Substitutions in a nanobody against a chagasin domain protein

The target is the proteinase inhibitor I42 chagasin domain-containing protein from Rhodocyclales.

Target sequence: MAMKRWFVVLGLASLLNGCAPSLFPVEMPVTASLSDSGGTASLIPYQPLVVRLPTNPSTGYVWSYTVTGDDVLRLDTVTGEAPAPDGMVGVPGLEVWSFRAQGTGRAVLTYIYARPWEKNTLPAKIFTLTVVVSPAR

Starting nanobody, numbered sequentially: EVQLVESGGGLVQAGGSLRLSCAASGSSLLDGQQRWYRQAPGKQRELVASISWDGSTLYVDSVKGRFTISRDNAENTLYLQMNSLKPEDTAVYYCWDGSYDDDYGYYWGQGTQVTVSS

In silico complex, binder last:
């Protein structure tokens, strides 16, 4: 197929021309961790939001995600810092949720850190974040 | 011992469909959270979809509306129905189980290859 030709053309042109100035707004990701719980993230359209949550699977706790409000976030990826592809048990990790803002409006993210089988107990951790997406200026 | 065995992968043309299965033994899927991940060459393993104990589901945007995660508790099996497949869906797909067991851990399957040709 044409992938080999595509790689060669892209590599040479990109290096010689450098990174042309973007015609789109390019904003730094907004990052949030547990210490930001209860806060507000202010974004413009297409700006990334990265939520970094510690996890220790040896405890049986998992993060469960819900969102309410306007449809202003797309979930792009969820990755782990230490997933165990060979089936290893108890690998501690960091769960990284990458969103991208879309449209404008307000949503509230809620993450509950709980053991799924313990339905009538308080969660070990709760993370909430209000997300406001406003038009670019 | 918890074992997860994926099946249903293969070669398919763009626009086609596949159904992945993940049969679990040694633990019940009922009281946990399950996920499908995928890993393309040179990329990090990434979430595709999850299903929680209460049946609620979550999808990454790139598959939303095309893929459906489901669980059959009687068969102790997790599914991923993949429709409108695109070449960028080419990856090894892994099931993941965060259900309770004696050791409290996450469990991975061995993976099944999905290749989507243009």
């Amino acid at each position: 197929m044409a992938m080999k030709r595509w790689f060669v053309v892209l590599g040479l042109a990109s290096l010689l021309n450098g990174c042309a100035p973007s015609l789109f707004p390019v904003e730094m990701p907004v990052t949030a961790s547990l210490s930001d719980s209860g806060g507000t993230a202010s974004l413009i359209p297409y700006q990334p939001l990265v939520v970094r949550l510690p996890t220790n699977p040896s405890t049986g706790y998992v993060w469960s995600y819900t969102v309410t409000g306007d449809d202003v976030l797309r979930l792009d990826t969820v990755t782990g810092e230490a997933p165990a592809p060979d089936g290893m048990v108890g690998v501690p990790g960091l769960e990284v949720w990458s969103f991208r803002a879309q449209g404008t409006g307000r949503a509230v993210l809620t993450y509950i850190y709980a053991r799924p089988w313990e339905k009538n107990t308080l969660p070990a951790k709760i993370f909430t974040l209000t997300v406001v997406v406003s038009p670019a200026r | 011992e918890v074992q997860l065995v994926e099946s249903g992968g293969g070669l398919v043309q763009a626009g086609g469909s596949l159904r992945l299965s993940c049969a679990a033994s040694g633990s019940s899927l009922l009281d946990g959270q399950q996920r499908w991940y995928r890993q393309a060459p040179g990329k990090q393993r990434e979430l595709v979809a999850s299903i929680s104990w209460d049946g609620s589901t979550l999808y990454v945007d790139s598959v939303k509306g095309r893929f459906t995660i489901s669980r059959d508790n009687a068969e102790n099996t997790l599914y991923l129905q993949m429709n409108s497949l695109k070449p960028e869906d080419t990856a090894v797909y892994y099931c993941w189980d965060g259900s309770y067991d004696d050791d409290y851990g996450y469990y991975w399957g061995q993976g099944t290859q999905v290749t989507v040709s243009s």

All structures and effects here come from comparing computed predictions, not from measurement.

1. Problem: The starting nanobody is the parent, the design to beat. Its CDR2 Leu58 packs against target Tyr65, Leu75 and Trp97. Would p.Leu58Phe help or hurt the predicted interaction? Solution: Hurt, badly. No reliable binding mode emerges, suggesting that a rigid ring fits this hydrophobic patch less well than branched leucine.

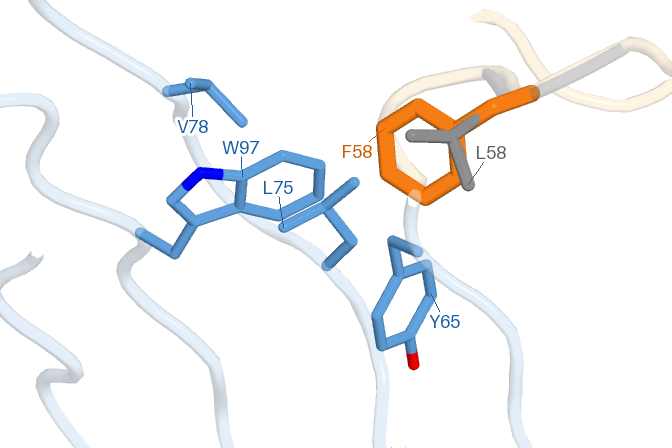
Binder p.Leu58Phe on the parent's pose, with old side chain gray, new orange, and target Tyr65, Leu75, Val78 and Trp97 blue. Each close-up shows one of several predicted models, with close polar atoms joined by dashes; the text follows the consensus of the predictions, so the two can differ.

2. Problem: Classify p.Leu58Tyr, at the same hydrophobic contact, by predicted affinity: enhancing, neutral or detrimental? Solution: Strongly detrimental. The complex is again uncertain, and adding a hydroxyl to the ring offers no rescue.

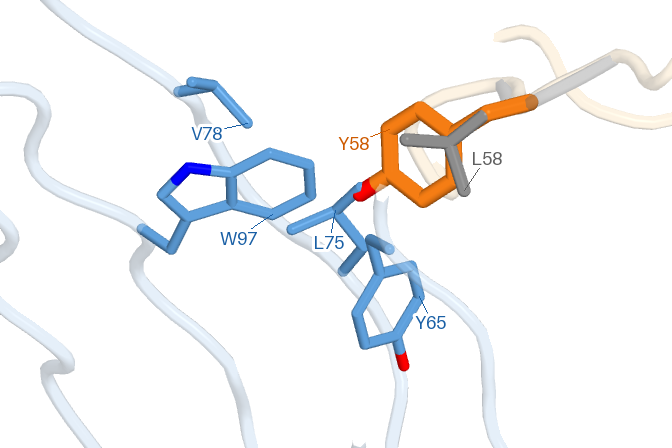
Binder p.Leu58Tyr on the parent's pose, with target Tyr65, Leu75, Val78 and Trp97.

3. Problem: CDR3 Tyr106 lies against target Pro57 and Val62. Is predicted binding worse after p.Tyr106Asp than in the parent? Solution: No, it is better, and this candidate becomes the parent. Asp106 keeps only the Pro57 contact, so the contacts do not explain the gain.

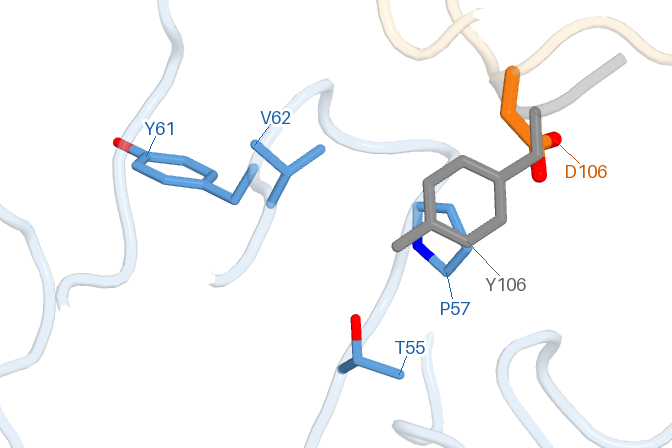
Binder p.Tyr106Asp with target Thr55, Pro57, Tyr61 and Val62.

4. Problem: CDR1 Gln33 hydrogen-bonds to target Ser64 and the Trp63 backbone. Sort p.Gln33Val by predicted binding: stronger, weaker or no change. Solution: Weaker, so the parent stays. Valine packs against target Val62 and Pro116, which in this setting apparently does not repay the lost hydrogen bonds.

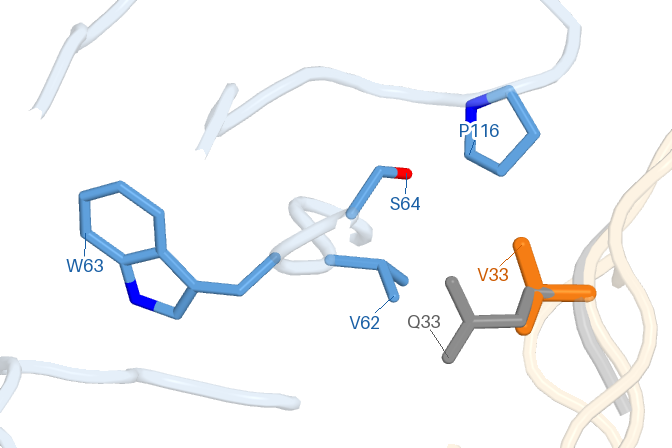
Binder p.Gln33Val with target Val62, Trp63, Ser64 and Pro116.

5. Problem: Would p.Leu58Trp, replacing the CDR2 leucine that meets target Tyr65, Leu75 and Trp97, help or hurt modelled binding? Solution: Hurt, greatly. The model cannot place the nanobody with confidence. The bulky indole probably exceeds the space that leucine fills.

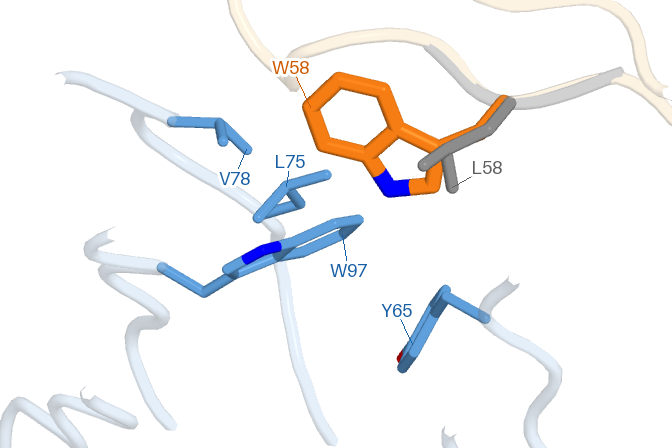
Binder p.Leu58Trp on the parent's pose, with target Tyr65, Leu75, Val78 and Trp97.

6. Problem: Leu58 has the same target partners now that the parent carries Asp106. Is p.Leu58Phe here predicted to be enhancing, neutral or detrimental? Solution: Strongly detrimental, with no dependable pose. Every aromatic tried here fares alike, suggesting that shape matters as well as hydrophobicity.

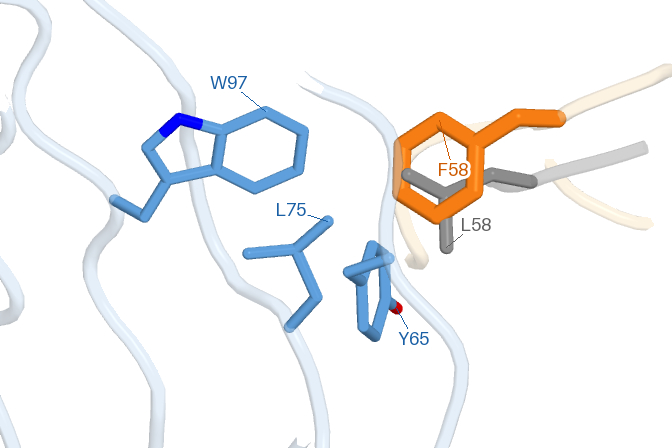
Binder p.Leu58Phe with target Tyr65, Leu75 and Trp97.

7. Problem: CDR1 Gly32 grazes target Pro116, and CDR3 Tyr100 rests on target Trp117. Is binding expected to be worse after p.Gly32Thr with p.Tyr100Trp? Solution: Yes, it is worse, and neither is kept. Both new residues meet target Trp117, and Trp100 also reaches target Thr59 and Gly60. Extra contact brings no benefit, and the responsible substitution cannot be singled out.

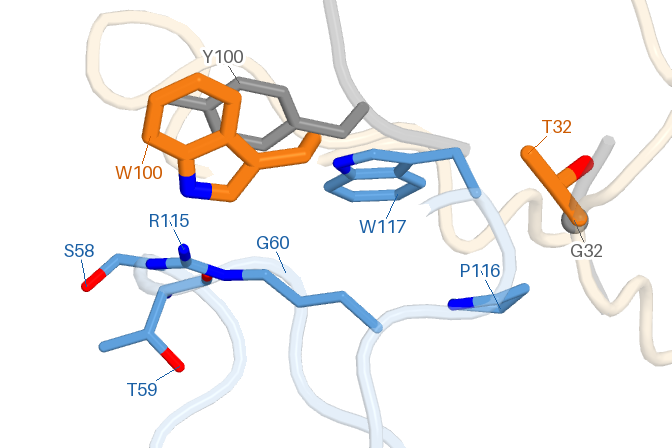
Binder p.Tyr100Trp and p.Gly32Thr with target Ser58, Thr59, Gly60, Arg115, Pro116 and Trp117.

8. Problem: In CDR1, Asp31 forms a salt bridge with target Lys119, while Gly32 skims target Pro116. Sort p.Asp31Glu with p.Gly32Trp: stronger, weaker or unchanged predicted binding? Solution: Much weaker, without a credible pose. Glutamate preserves the charge, but its extra length or the neighboring tryptophan's bulk could disturb the loop.

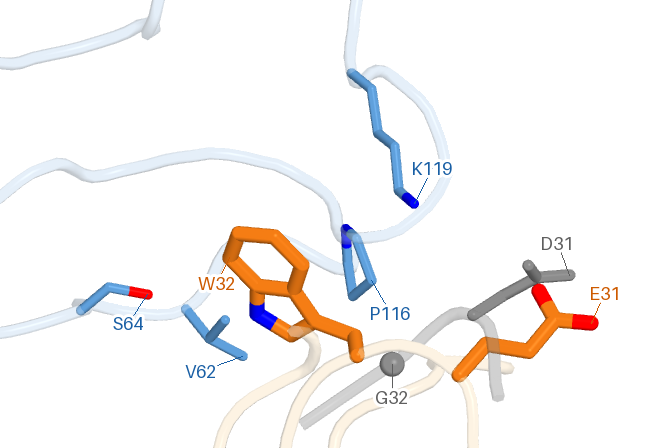
Binder p.Gly32Trp and p.Asp31Glu with target Val62, Ser64, Pro116 and Lys119.

9. Problem: CDR2 Tyr59 brushes target Leu75, and CDR3 Gly105 brushes target Pro57 and Ser58. Would p.Tyr59Arg with p.Gly105Phe help or hurt the predicted interaction? Solution: Neither, really, so the parent stands. Arg59 remains marginal, while Phe105 packs against target Ser58, Thr59, Gly60 and Trp117. The ring seems to find room, but the pair yields no net gain.

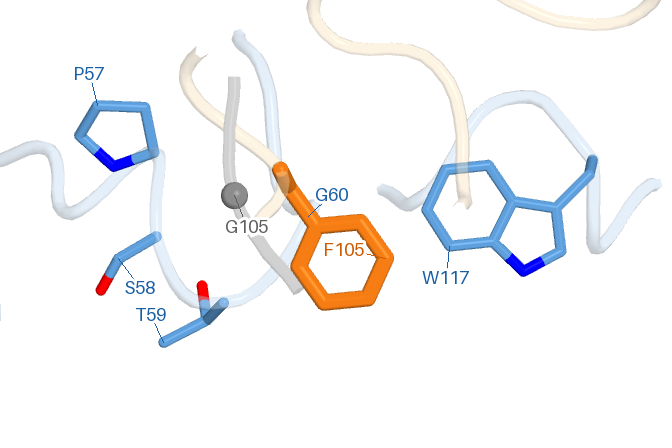
Binder p.Gly105Phe with target Pro57, Ser58, Thr59, Gly60 and Trp117.

10. Problem: CDR1 Asp31 pairs with target Lys119. Classify the computed effect of p.Asp31Asn on affinity: enhancing, neutral or detrimental? Solution: Detrimental. Asparagine loses the salt bridge and only grazes target Pro116 and Trp117. Since it is nearly aspartate's size, the missing charge is the likely cause.

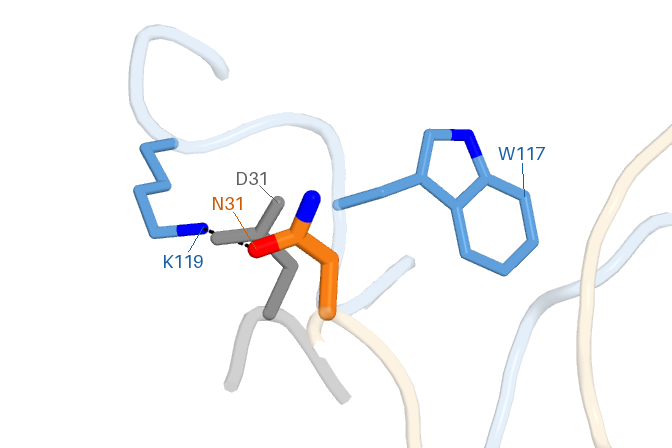
Binder p.Asp31Asn with target Trp117 and Lys119.

11. Problem: CDR3 Tyr104 makes glancing contact with target Ser58. Is the nanobody a worse predicted binder after p.Tyr104Leu? Solution: No, it is about the same, and the parent is retained. Leu104 has no consistent partner, and binder Asp101 replaces Tyr100 against target Trp117. Position 104 seems to contribute little in this parent.

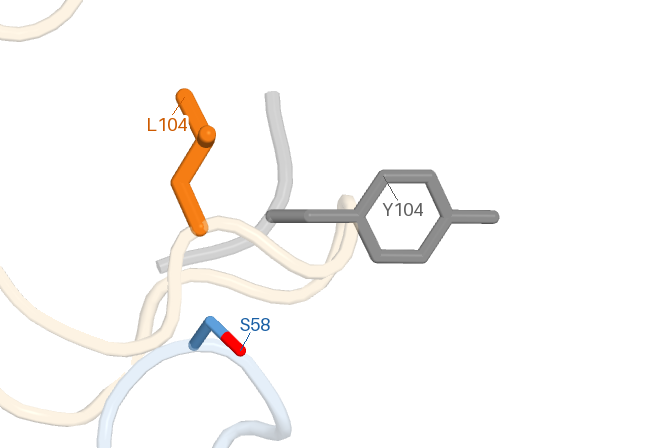
Binder p.Tyr104Leu with target Ser58.

12. Problem: CDR1 Arg35 forms a salt bridge with target Glu95. Which bin suits p.Arg35Phe: stronger, weaker or unchanged predicted binding? Solution: Far weaker, with the pose unresolved. An uncharged ring cannot pair with the carboxylate, so this bridge is probably an anchor.

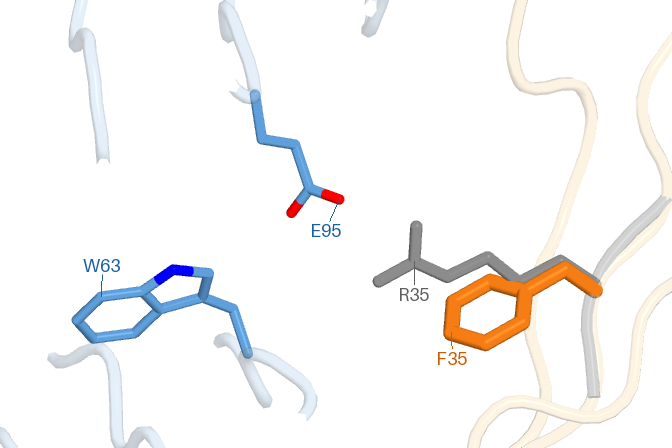
Binder p.Arg35Phe on the parent's pose, with target Trp63 and Glu95.

13. Problem: CDR1 Gly32 just reaches target Pro116, and CDR3 Tyr100 packs against target Trp117. Would p.Gly32Tyr with p.Tyr100Ile help or hurt modelled binding? Solution: Hurt, severely. Tyr32 meets target Trp117, while Ile100 leaves it and merely brushes target Ser58. Either crowding in CDR1 or losing the CDR3 ring could be responsible.

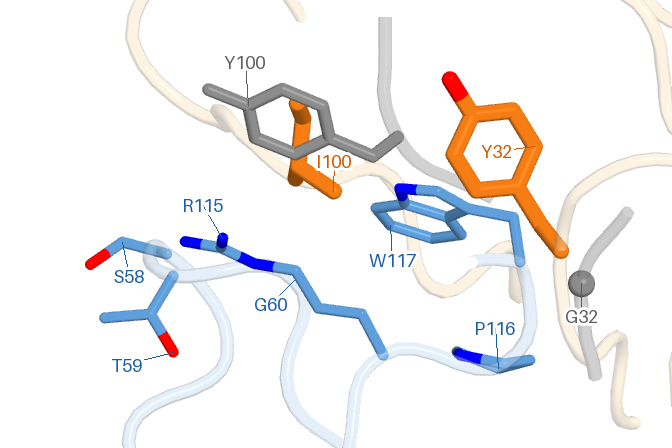
Binder p.Tyr100Ile and p.Gly32Tyr with target Ser58, Thr59, Gly60, Arg115, Pro116 and Trp117.

14. Problem: CDR1 Asp31 bridges to target Lys119, and CDR3 Gly105 skims target Pro57 and Ser58. Is p.Asp31Phe with p.Gly105Leu predicted to be enhancing, neutral or detrimental? Solution: Strongly detrimental. Phe31 settles against target Trp117, binder Tyr100 loses that contact, and Leu105 only grazes target Pro57. The lost salt bridge plausibly contributes, though the substitutions are not separated.

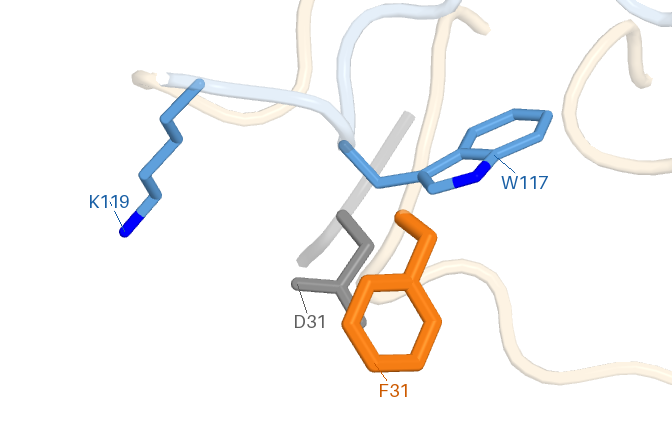
Binder p.Asp31Phe with target Trp117 and Lys119.

15. Problem: Is predicted binding worse after p.Asp31Val alone, at the CDR1 partner of target Lys119? Solution: Yes, far worse. Valine packs against target Trp117 instead. As with asparagine, an uncharged side chain appears unable to replace the ion pair.

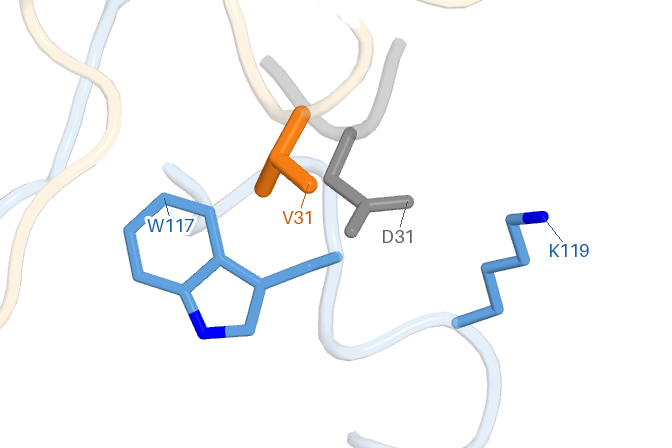
Binder p.Asp31Val with target Trp117 and Lys119.

16. Problem: CDR1 Gln33 hydrogen-bonds to target Trp63 and Ser64, while CDR3 Asp103 has no regular partner. Sort p.Gln33Val with p.Asp103Gly: stronger, weaker or unchanged predicted binding? Solution: Stronger, and both enter the parent. Val33 rests on target Pro116 and Gly103 brushes target Ser58. Binder Trp53 gains a hydrogen bond to the target Pro116 backbone and packing against Trp117, while binder Tyr100 reaches target Arg115. Because p.Gln33Val alone hurt, Gly103 evidently makes the difference alongside it, perhaps by letting CDR3 bend differently.

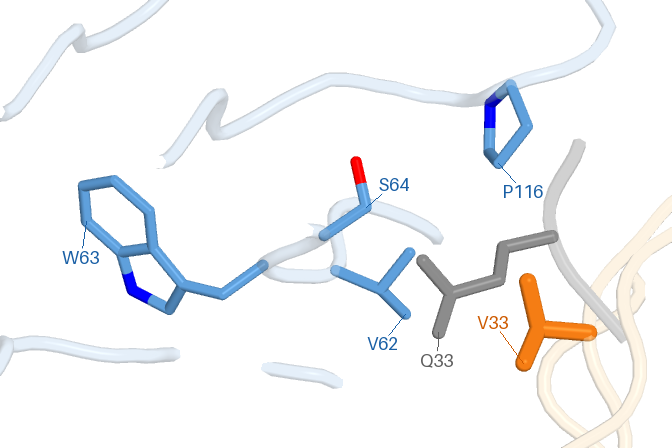
Binder p.Gln33Val with target Val62, Trp63, Ser64 and Pro116.

17. Problem: CDR3 Gly98 lightly touches target Gly60 and Trp117. Would p.Gly98Leu help or hurt the predicted interaction? Solution: Help, making this the new parent. Leucine packs against target Gly60, Val62, Pro116 and Trp117, probably filling a hydrophobic gap. Binder Asp31 regains its bridge to target Lys119, binder Arg35 hydrogen-bonds to the target Trp63 backbone, and binder Tyr104 meets target Trp117. Meanwhile, binder Trp53 gives up its recent gains and Tyr100 leaves target Thr59.

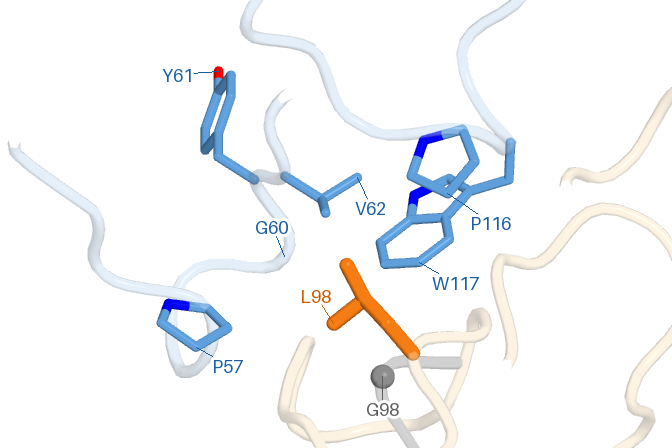
Binder p.Gly98Leu with target Pro57, Gly60, Tyr61, Val62, Pro116 and Trp117.

18. Problem: CDR1 Gly32 grazes target Pro116, and CDR3 Gly105 grazes target Pro57 and Ser58. Classify p.Gly32Phe with p.Gly105Thr by predicted affinity: enhancing, neutral or detrimental? Solution: Strongly detrimental, so the parent stays. No trustworthy pose remains. Every candidate replacing Gly32 loses ground, hinting at tight space or a need for glycine's flexibility, but each also carries another substitution.

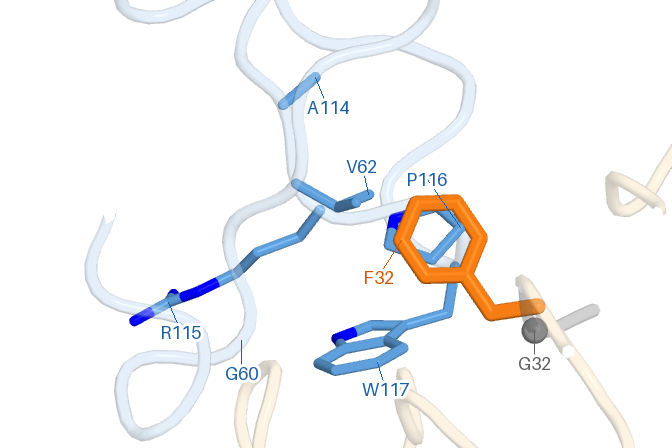
Binder p.Gly32Phe on the parent's pose, with target Gly60, Val62, Ala114, Arg115, Pro116 and Trp117.

The best design is candidate 17, carrying p.Gln33Val, p.Gly98Leu, p.Asp103Gly and p.Tyr106Asp. Its interface is confidently modelled, and its predicted binding is far better than the starting nanobody's.

Final sequence: EVQLVESGGGLVQAGGSLRLSCAASGSSLLDGVQRWYRQAPGKQRELVASISWDGSTLYVDSVKGRFTISRDNAENTLYLQMNSLKPEDTAVYYCWDLSYDDGYGDYWGQGTQVTVSS

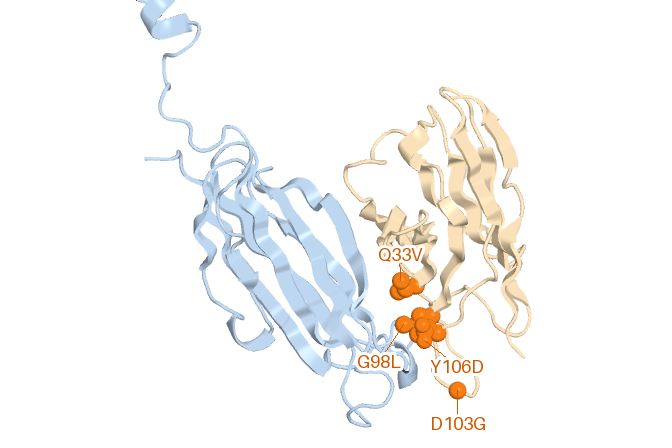
The final complex, with target pale blue, binder pale orange, and side chains that differ from the start as orange spheres.

The predictions favor a binder with two charged anchors, Asp31 facing target Lys119 and Arg35 facing target Glu95, and two leucines: Leu58 against target Tyr65, Leu75 and Trp97, and Leu98 against target Gly60, Val62, Pro116 and Trp117. Binder aromatics Trp53, Tyr100 and Tyr104 line the target's Pro116–Trp117 loop, while framework Leu47 and Asp61 make backbone hydrogen bonds to target Val78 and Leu75, respectively. Aspartate is preferred to tyrosine at binder position 106, and Val33 is favored only in company with Gly103.

The predictions argue against aromatics at binder position 58, against removing either anchoring charge and, less certainly, against replacing Gly32. Added contacts alone do not guarantee better predicted binding.